# Side-chain chemistry at a minibinder interface with a DUF1643 protein

The binding site on this DUF1643 domain-containing protein from Flavobacteriales poses a mixed chemical problem. Built mostly from loops, it sets nonpolar side chains among charged and polar ones, so a partner must cover greasy surface while compensating the groups it strips of water. Structures and binding outcomes alike come from computation here, with no experimental measurement behind them.

Target sequence: MFENDKGADFSECKKYRYSLQRKWNKKPLLLFIMLNPSTADANIDDPTIKKCIYFSKKWGFGGIMVGNLFAYRSTDPKKLKKITDPQGADNKRFIKKMVAKASTVICAWGNGYGPPPNYLKRLTELHYLKINKDGTPAHPLYLKRSLMYSKY

Starting 64-residue minibinder: MKVTVKQFRELAIEVGVSEELIDQSDEDLEDLIEDRADLSGISVEDFDAEEAEKALEEFMKFVQ

The predicted pose of the binder on its target:
């Protein structure tokens, strides 16, 4: 059933965001896996989410889903090192659910956190927009609008 | 006053953004400036040096 759909799934304490989705038609869904969520919520899109929507529409998808290596909500990724459980208890469960719904999965978590971990590689075929000099998949903000995703 | 490509590149260098952004051509940076203004919901004409610096400082928080 198509509808214009916006949403996100948070932990009960609201410190974690496990998923975010934006749907605009019945075409296939694109999953972005980034580092950690910032301020975007059920109805508010930050510049990063808007960029993901731009790419998805350009490539002919009907929506996006957003997951993260770490579900802990922070505007400063350096804080991830200070907390006990930045991933969150349900993060892998939500990633599995989103992977099952997505037709394409793009890794986009930026420098410093390595290539795709084994659990993601085992779940599905992975893609990227650009590989940084350190071998990581680039964050989508400030990437050329003309880029196309590529298979790992 | 709308930020120029020269100003944007200089701000990116001062903020310490990775060379992957700074080393792009003038034409590509003009497109990225327009894109960044649009993502902020403001016109390019209103995307001045102060807005550009703010946007670049926010980007520095991401793992580039």
């Amino acid at each position: 059933m198509f509808e214009n759909d916006k949403g996100a799934d948070f932990s009960e304490c609201k410190k974690y965001r496990y998923s975010l989705q934006r749907k605009w038609n019945k075409k296939p869904l694109l999953l972005f896996i980034m580092l950690n969520p910032s301020t975007a919520d059920a109805n508010i899109d930050d510049p990063t989410i808007k960029k993901c929507i731009y790419f998805s529409k350009k490539w002919g998808f009907g929506g996006i889903m957003v997951g993260n290596l770490f579900a802990y909500r922070s505007t400063d990724p350096k804080k991830l090192k200070k907390i006990t459980d930045p991933q969150g208890a349900d993060n892998k469960r939500f990633i599995k659910k989103m992977v099952a719904k997505a037709s394409t999965v793009i890794c986009a978590w930026g420098n410093g956190y390595g290539p795709p971990p084994n659990y993601l590689k085992r779940l599905t075929e992975l893609h990227y927009l650009k590989i940084n000099k350190d071998g990581t998949p680039a964050h989508p903000l400030y990437l050329k609008r003309s880029l196309m995703y590529s298979k790992y | 006053m709308k930020v120029t490509v020269k100003q944007f590149r200089e701000l990116a260098i001062e903020v310490g953004v990775s060379e992957e952004l700074i080393d792009q051509s003038d034409e590509d940076l003009e497109d990225l400036i327009e894109d960044r203004a649009d993502l902020s919901g403001i016109s390019v004409e209103d995307f001045d040096a102060e807005e550009a610096e703010k946007a670049l400082e926010e980007f520095m928080k991401f793992v580039q």

Each round mutates the best design so far, called the reference. Residues belong to the binder unless assigned to the target.

## The second and third helices

Round 1 makes M60A in helix 3, where methionine has no persistent contact with the target. Binding-wise, the variant is predicted to be improved, and it becomes the reference. Alanine makes no lasting contact either; R36 newly reaches target L141, but the contacts offer no direct explanation.

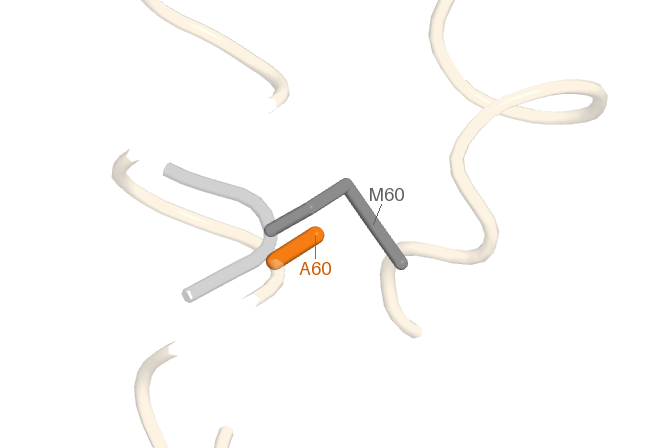
M60A, with the old side chain gray and the new one orange; target residues, blue in close-ups, are too distant to appear here. Here and below, any dashes link polar atoms that lie close in one sampled model; the discussion ignores those that don't recur across predictions.

Round 2 combines F8R+E20P+D35S. F8 in helix 1 grazes target Y142, loop residue E20 meets target N132 and K133, and D35 in helix 2 forms salt bridges with target K51 and R145. The modelled complex binds far less tightly than the reference. No reliable pose emerges; lost charge pairs or a disturbed fold could be responsible.

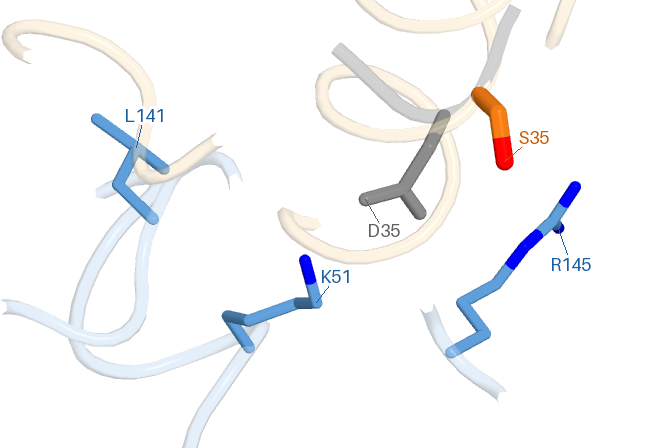
D35S laid onto the earlier pose, with target K51, L141 and R145.

Round 3 makes L39F in helix 2, where leucine rests against target P47, K50 and K51. L39F on the target is a predicted impairment. The variant cannot be placed with confidence, so contacts cannot say why.

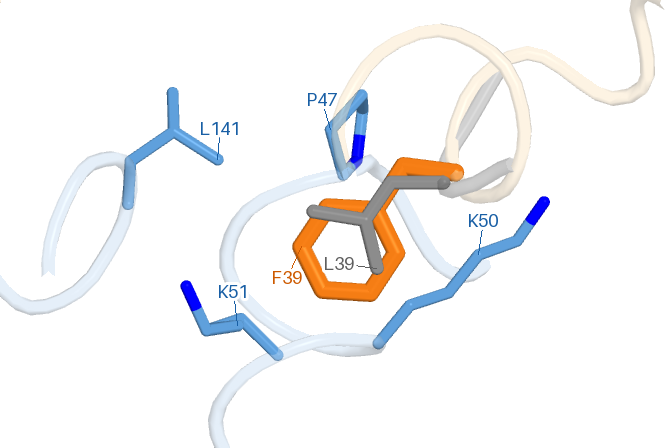
L39F laid onto the earlier pose, with target P47, K50, K51 and L141.

Round 4 pairs R36F+E51Q. R36 in helix 2 touches target P47, L141 and Y142, hydrogen bonding to the tyrosine, while E51 in helix 3 has no stable contact. With R36F+E51Q, predicted binding improves greatly, and both mutations are kept. F36 lies against target Y142 and Q51 stays unengaged. The pose shifts: Q24 and D31 gain hydrogen bonds to the target backbone at Y142 and R145, as E20 and L39 lose theirs. A neutral ring plausibly suits this lysine-flanked nonpolar patch better than arginine, although neither mutation is tested alone.

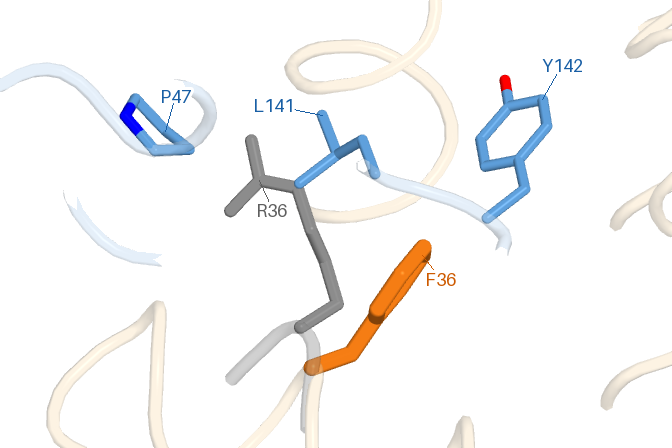
R36F with target P47, L141 and Y142.

Round 5 tries L39F in the shifted pose, where leucine touches only target K50. Binding-wise, the variant is predicted to be severely impaired. The ring adds target P47, K51 and L141, but E20 leaves target N132, D23 loses its salt bridge to target K133, and D31 its hydrogen bond to target R145. Accommodating the ring may cost more elsewhere than it earns in this background.

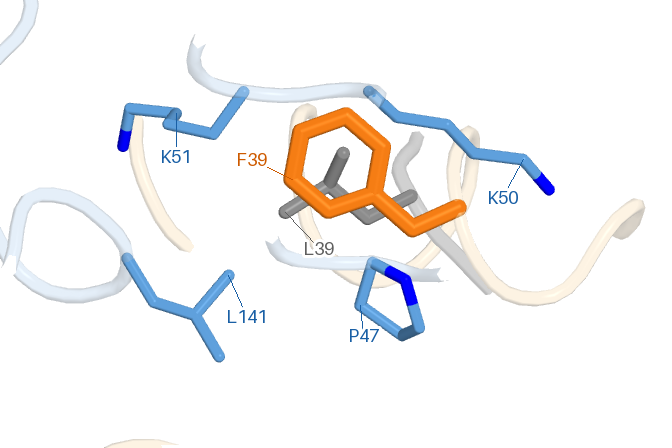
L39F among target P47, K50, K51 and L141.

## The acidic loop, the tail and the helical face

Round 6 makes E20N in the loop, where glutamate hydrogen bonds to target N111 and touches target N132. The complex is predicted to bind less tightly than the reference. Asparagine makes only a hydrogen bond to target N132. With target lysines nearby, losing negative charge and reach is a plausible cause.

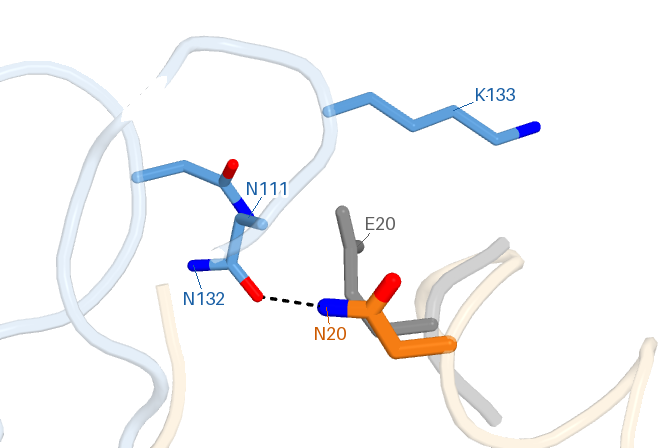
E20N beside target N111, N132 and K133.

Round 7 makes Q64F at the C-terminus, which contacts target L35, P77, G110 and N111, with backbone hydrogen bonds to the last. Q64F on the target is a computed impairment. Phenylalanine settles among target L35, N36, S38, T75 and P77, and its backbone bonds to target H139 instead. These partly polar surroundings may suit an amide better than a ring.

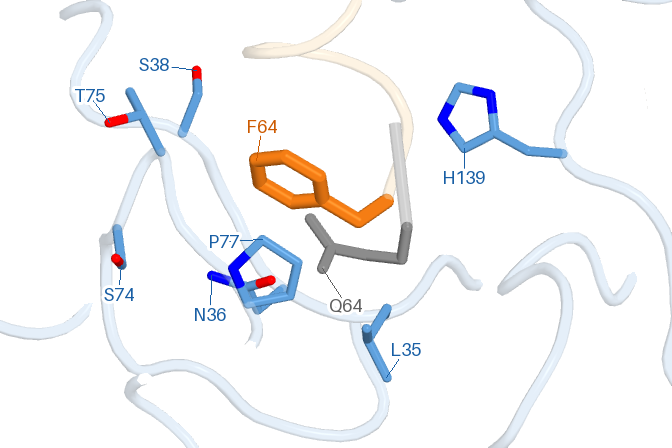
Q64F, the old binder laid onto the new pose, with target L35, N36, S38, T75, P77 and H139.

Round 8 makes L32F in helix 2, where leucine leans on target Y142. With L32F, predicted binding weakens. The ring extends to target L143 and K144, while E20, D23 and Q24 lose interactions, suggesting that the added bulk displaces the binder's loop.

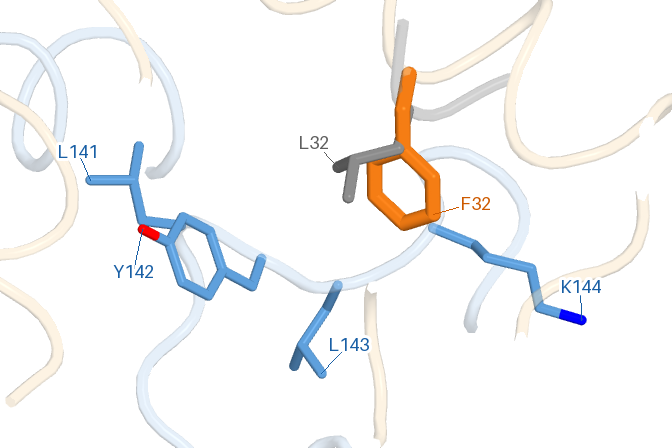
L32F beside target L141, Y142, L143 and K144.

Round 9 combines L39M+F62D. L39 touches target K50; F62 in helix 3 sits against target S38, D46, P47 and L141. Binding-wise, the variant is computed to be heavily impaired. M39 meets target P47, D62 ends up near target D76, and F36 leaves target Y142. Losing the ring and bringing like charges together probably both hurt, though methionine may contribute.

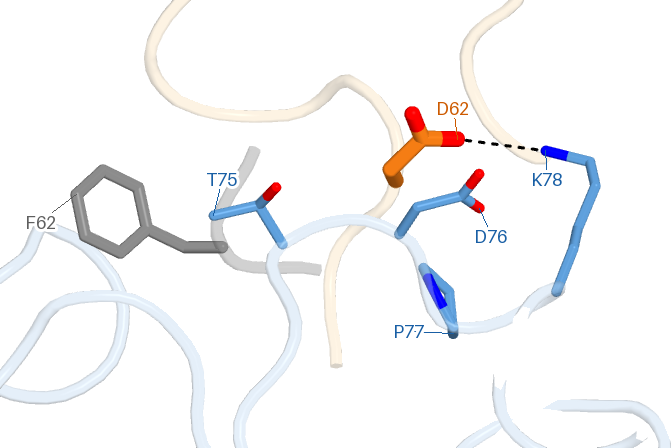
F62D, the old binder laid onto the new pose, with target T75, D76, P77 and K78.

Round 10 introduces V17K+E20D+F62N. In the loop, V17 touches target Y142 and E20 engages target N111 and N132, while F62 covers the patch around target P47. The modelled complex binds much less tightly than the reference. K17 hydrogen bonds to target Y142 and D20 to target N111, but N62 retains only its backbone bond to target H139. Lost aromatic packing is a likely contributor, inseparable here from the loop changes.

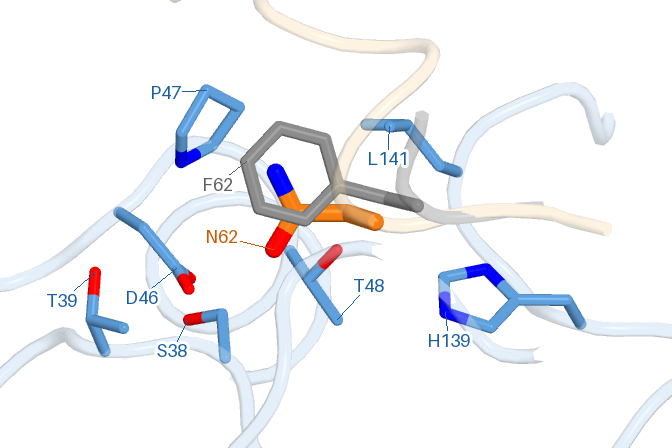
F62N with target S38, D46, P47, H139 and L141.

Round 11 pairs F36P+F59Y. F36 contacts target Y142, and F59 in helix 3 contacts target P47 and L141. On the target, the pair is a large predicted impairment. No dependable pose results. Proline probably disrupts helix 2, while the effect of the tyrosine remains unknown.

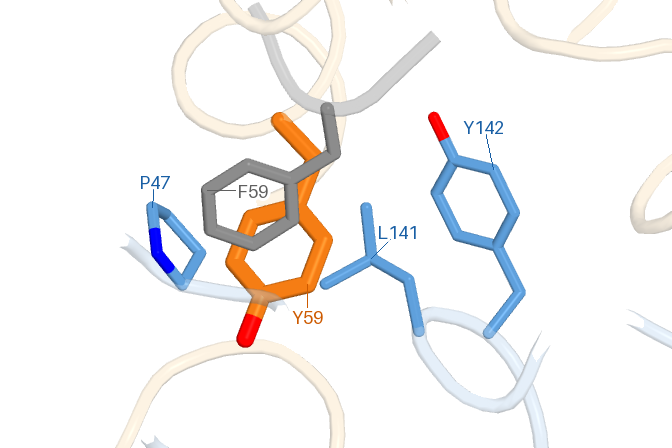
F59Y near target P47, L141 and Y142.

## Charged contacts around the target's tyrosine loop

Round 12 makes D31Y in helix 2. The aspartate lies against target R145, pairing with its charge and hydrogen bonding to its backbone. With D31Y, modelled binding weakens sharply. Tyrosine finds no lasting contact, and although D35 and D38 now pair with target R145, E34 lets go. Nearby charge apparently cannot replace the specific fit of D31.

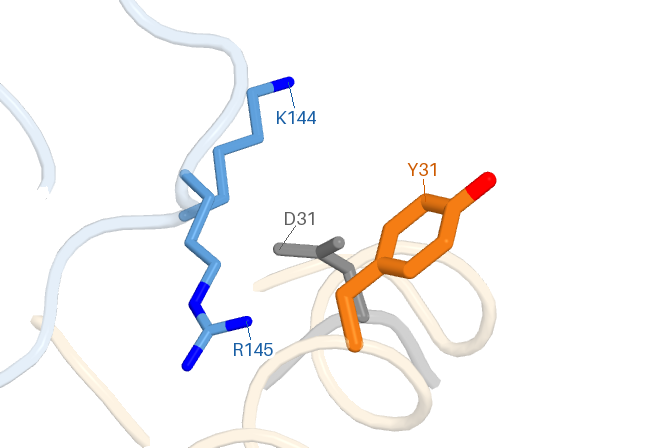
D31Y beside target K144 and R145.

Round 13 makes L21E in the loop, where leucine touches target Y142. Binding-wise, the variant is predicted to be improved, and it becomes the reference. Glutamate preserves that contact, while E20 regains target K133 and F36 reaches target L141, which F59 and F62 release. Its methylene groups may supply enough packing while its charge complements a basic site, though it forms no salt bridge itself.

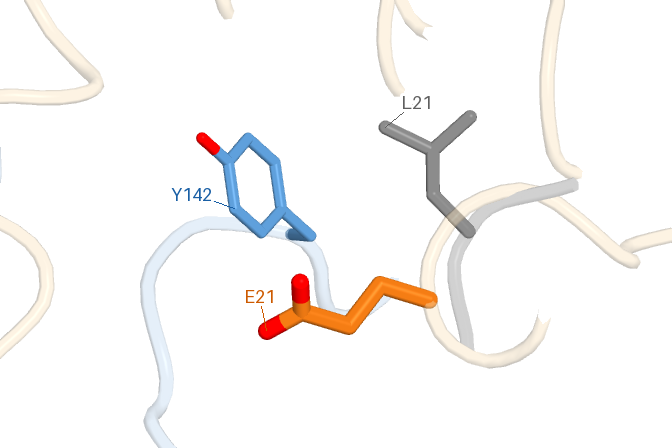
L21E with target Y142.

Round 14 combines D35E+F62N. D35 touches target R145 and pairs with target K51; F62 rests on target S38, D46 and P47. The complex is expected to bind far less tightly than the reference. E35 keeps the same partners, whereas N62 holds its backbone bonds but lies against only target D46. D31 and E34 also lose interactions with target R145, so either mutation could be costly.

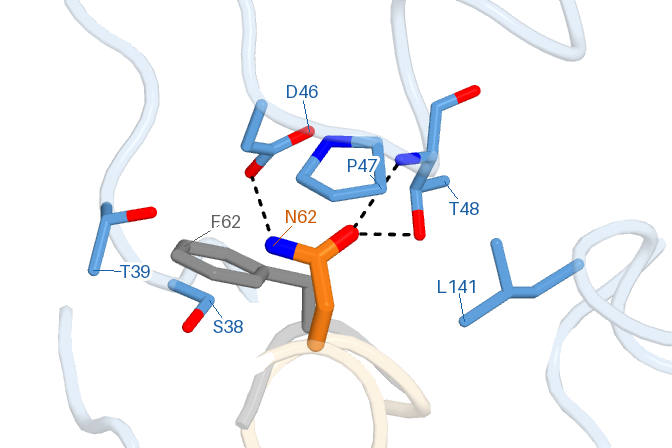
F62N among target S38, D46, P47 and T48.

Round 15 introduces E20N+L32F+L39M. E20 engages target N132 and K133, L32 touches target Y142, and L39 touches target K50. On the target, this combination is a severe predicted impairment. N20 moves to target N111, K130 and N132, F32 stays on target Y142, and M39 switches to target P47. The first two mutations were each unfavorable alone, so their penalties may accumulate despite new hydrogen bonds.

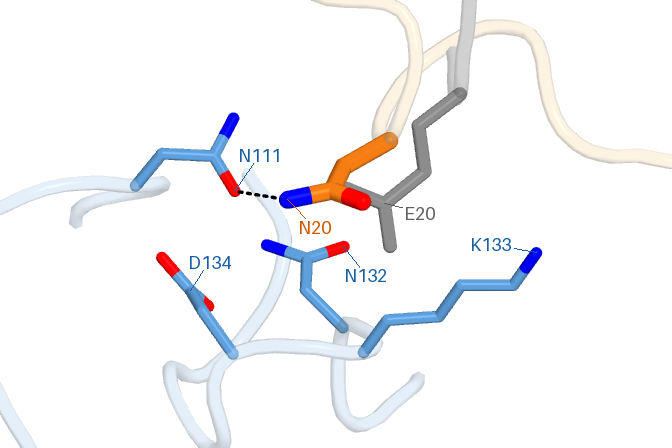
E20N with target N111, N132, K133 and D134.

## The surfaces around target P47 and Y142

Round 16 combines L39F+E50D+F62Y. L39 touches target K50, E50 in helix 3 has no regular partner on the target, and F62 rests on target S38, D46 and P47. With these mutations, predicted binding improves, and all three enter the reference. F39 spans target P47, K50 and K51, D50 stays unengaged, and Y62 preserves the old ring's contacts. E20 and D35 gain salt bridges to target K130 and R145, while D28 loses one to target K144. Since L39F alone was unfavorable twice, its effect may depend on its companions or on E21; no single mutation can take the credit.

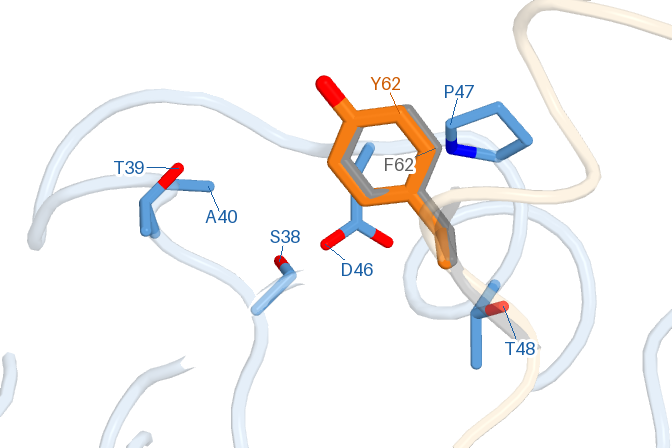
F62Y among target S38, A40, D46, P47 and T48.

Round 17 introduces V17I+S25D+Y62N. V17 touches target Y142, loop residue S25 has no consistent contact, and Y62 lies on target S38, D46 and P47. Binding-wise, the variant is predicted to be strongly impaired. I17 keeps valine's partner and D25 gains none, while N62 loses target S38 and P47, and E20 its salt bridge. Removal of the ring is the likeliest cause, though it is not isolated.

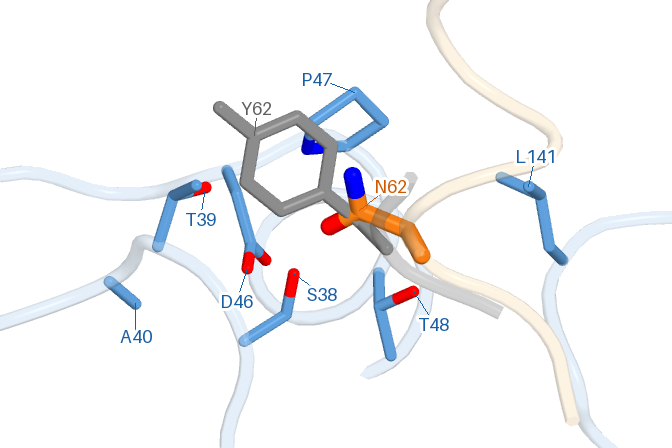
Y62N with target S38, D46, P47 and T48.

Round 18 pairs E21Y+D28R. E21 contacts target Y142, and D28 in helix 2 contacts target K144. The computed complex binds far less tightly than the reference. Its arrangement is uncertain; arginine may repel the target lysine, or the new tyrosine may crowd the loop.

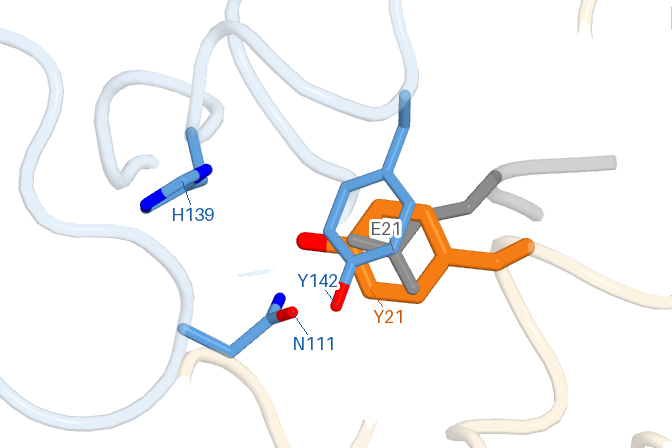
E21Y with target N111, H139 and Y142.

Round 19 makes Y62L, replacing the ring that meets target S38, D46 and P47. Y62L on the target is a predicted impairment. Leucine retains only target P47 and loses the backbone hydrogen bonds to target T48 and H139. This suggests that the position needs the breadth of an aromatic ring, beyond simple hydrophobicity.

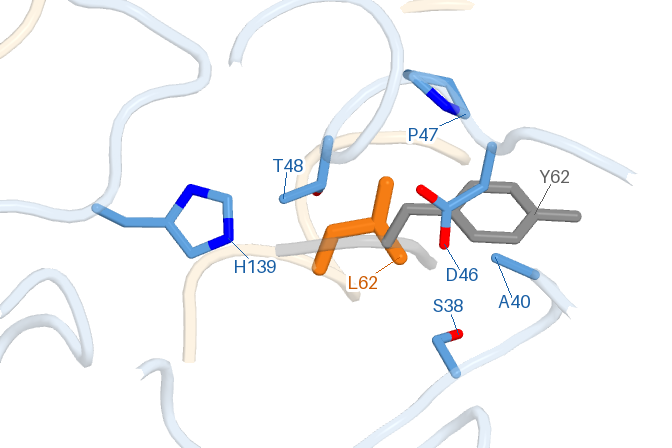
Y62L among target S38, D46, P47, T48 and H139.

## The interface as a whole

The best design is that of round 16, carrying L21E+R36F+L39F+E50D+E51Q+M60A+F62Y. Its interface is confidently modelled, and it is predicted to bind far better than the start.

Final sequence: MKVTVKQFRELAIEVGVSEEEIDQSDEDLEDLIEDFADFSGISVEDFDADQAEKALEEFAKYVQ

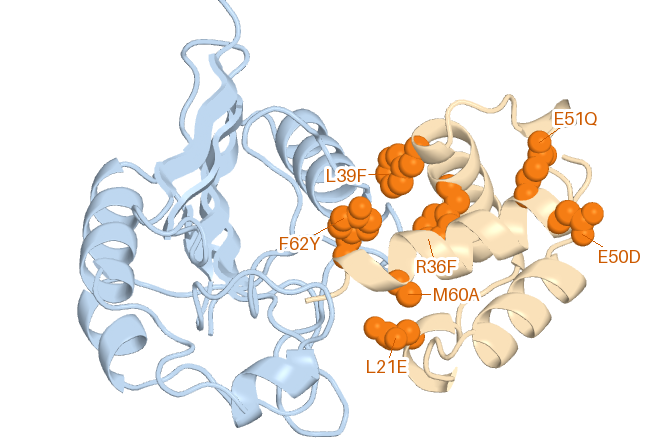
The final complex, target pale blue and binder pale orange, with side chains that differ from the start as orange spheres.

The predictions favor a nonpolar center bordered by acids. V17, L32, F36 and V63 gather around target Y142, with leucine preferred to phenylalanine at 32 and glutamate to leucine at the adjoining 21. Position 62 favors an aromatic ring against target S38, D46 and P47, with F59 also covering the proline. At the border, D31, E34 and D35 engage target R145, D35 also pairs with target K51, and E20 reaches target K130 and K133. Single mutations support keeping aspartate at 31, glutamate at 20 and glutamine at 64.

The same predictions disfavor a bulky ring at 31, 32 or 64 and the loss of one at 62. Proline at 20 or 36 and arginine at 28 look risky, though each appears only in combination. Phenylalanine at 39 is accommodated in just one of the backgrounds tried, so extra local packing is best weighed against the polar contacts it may displace.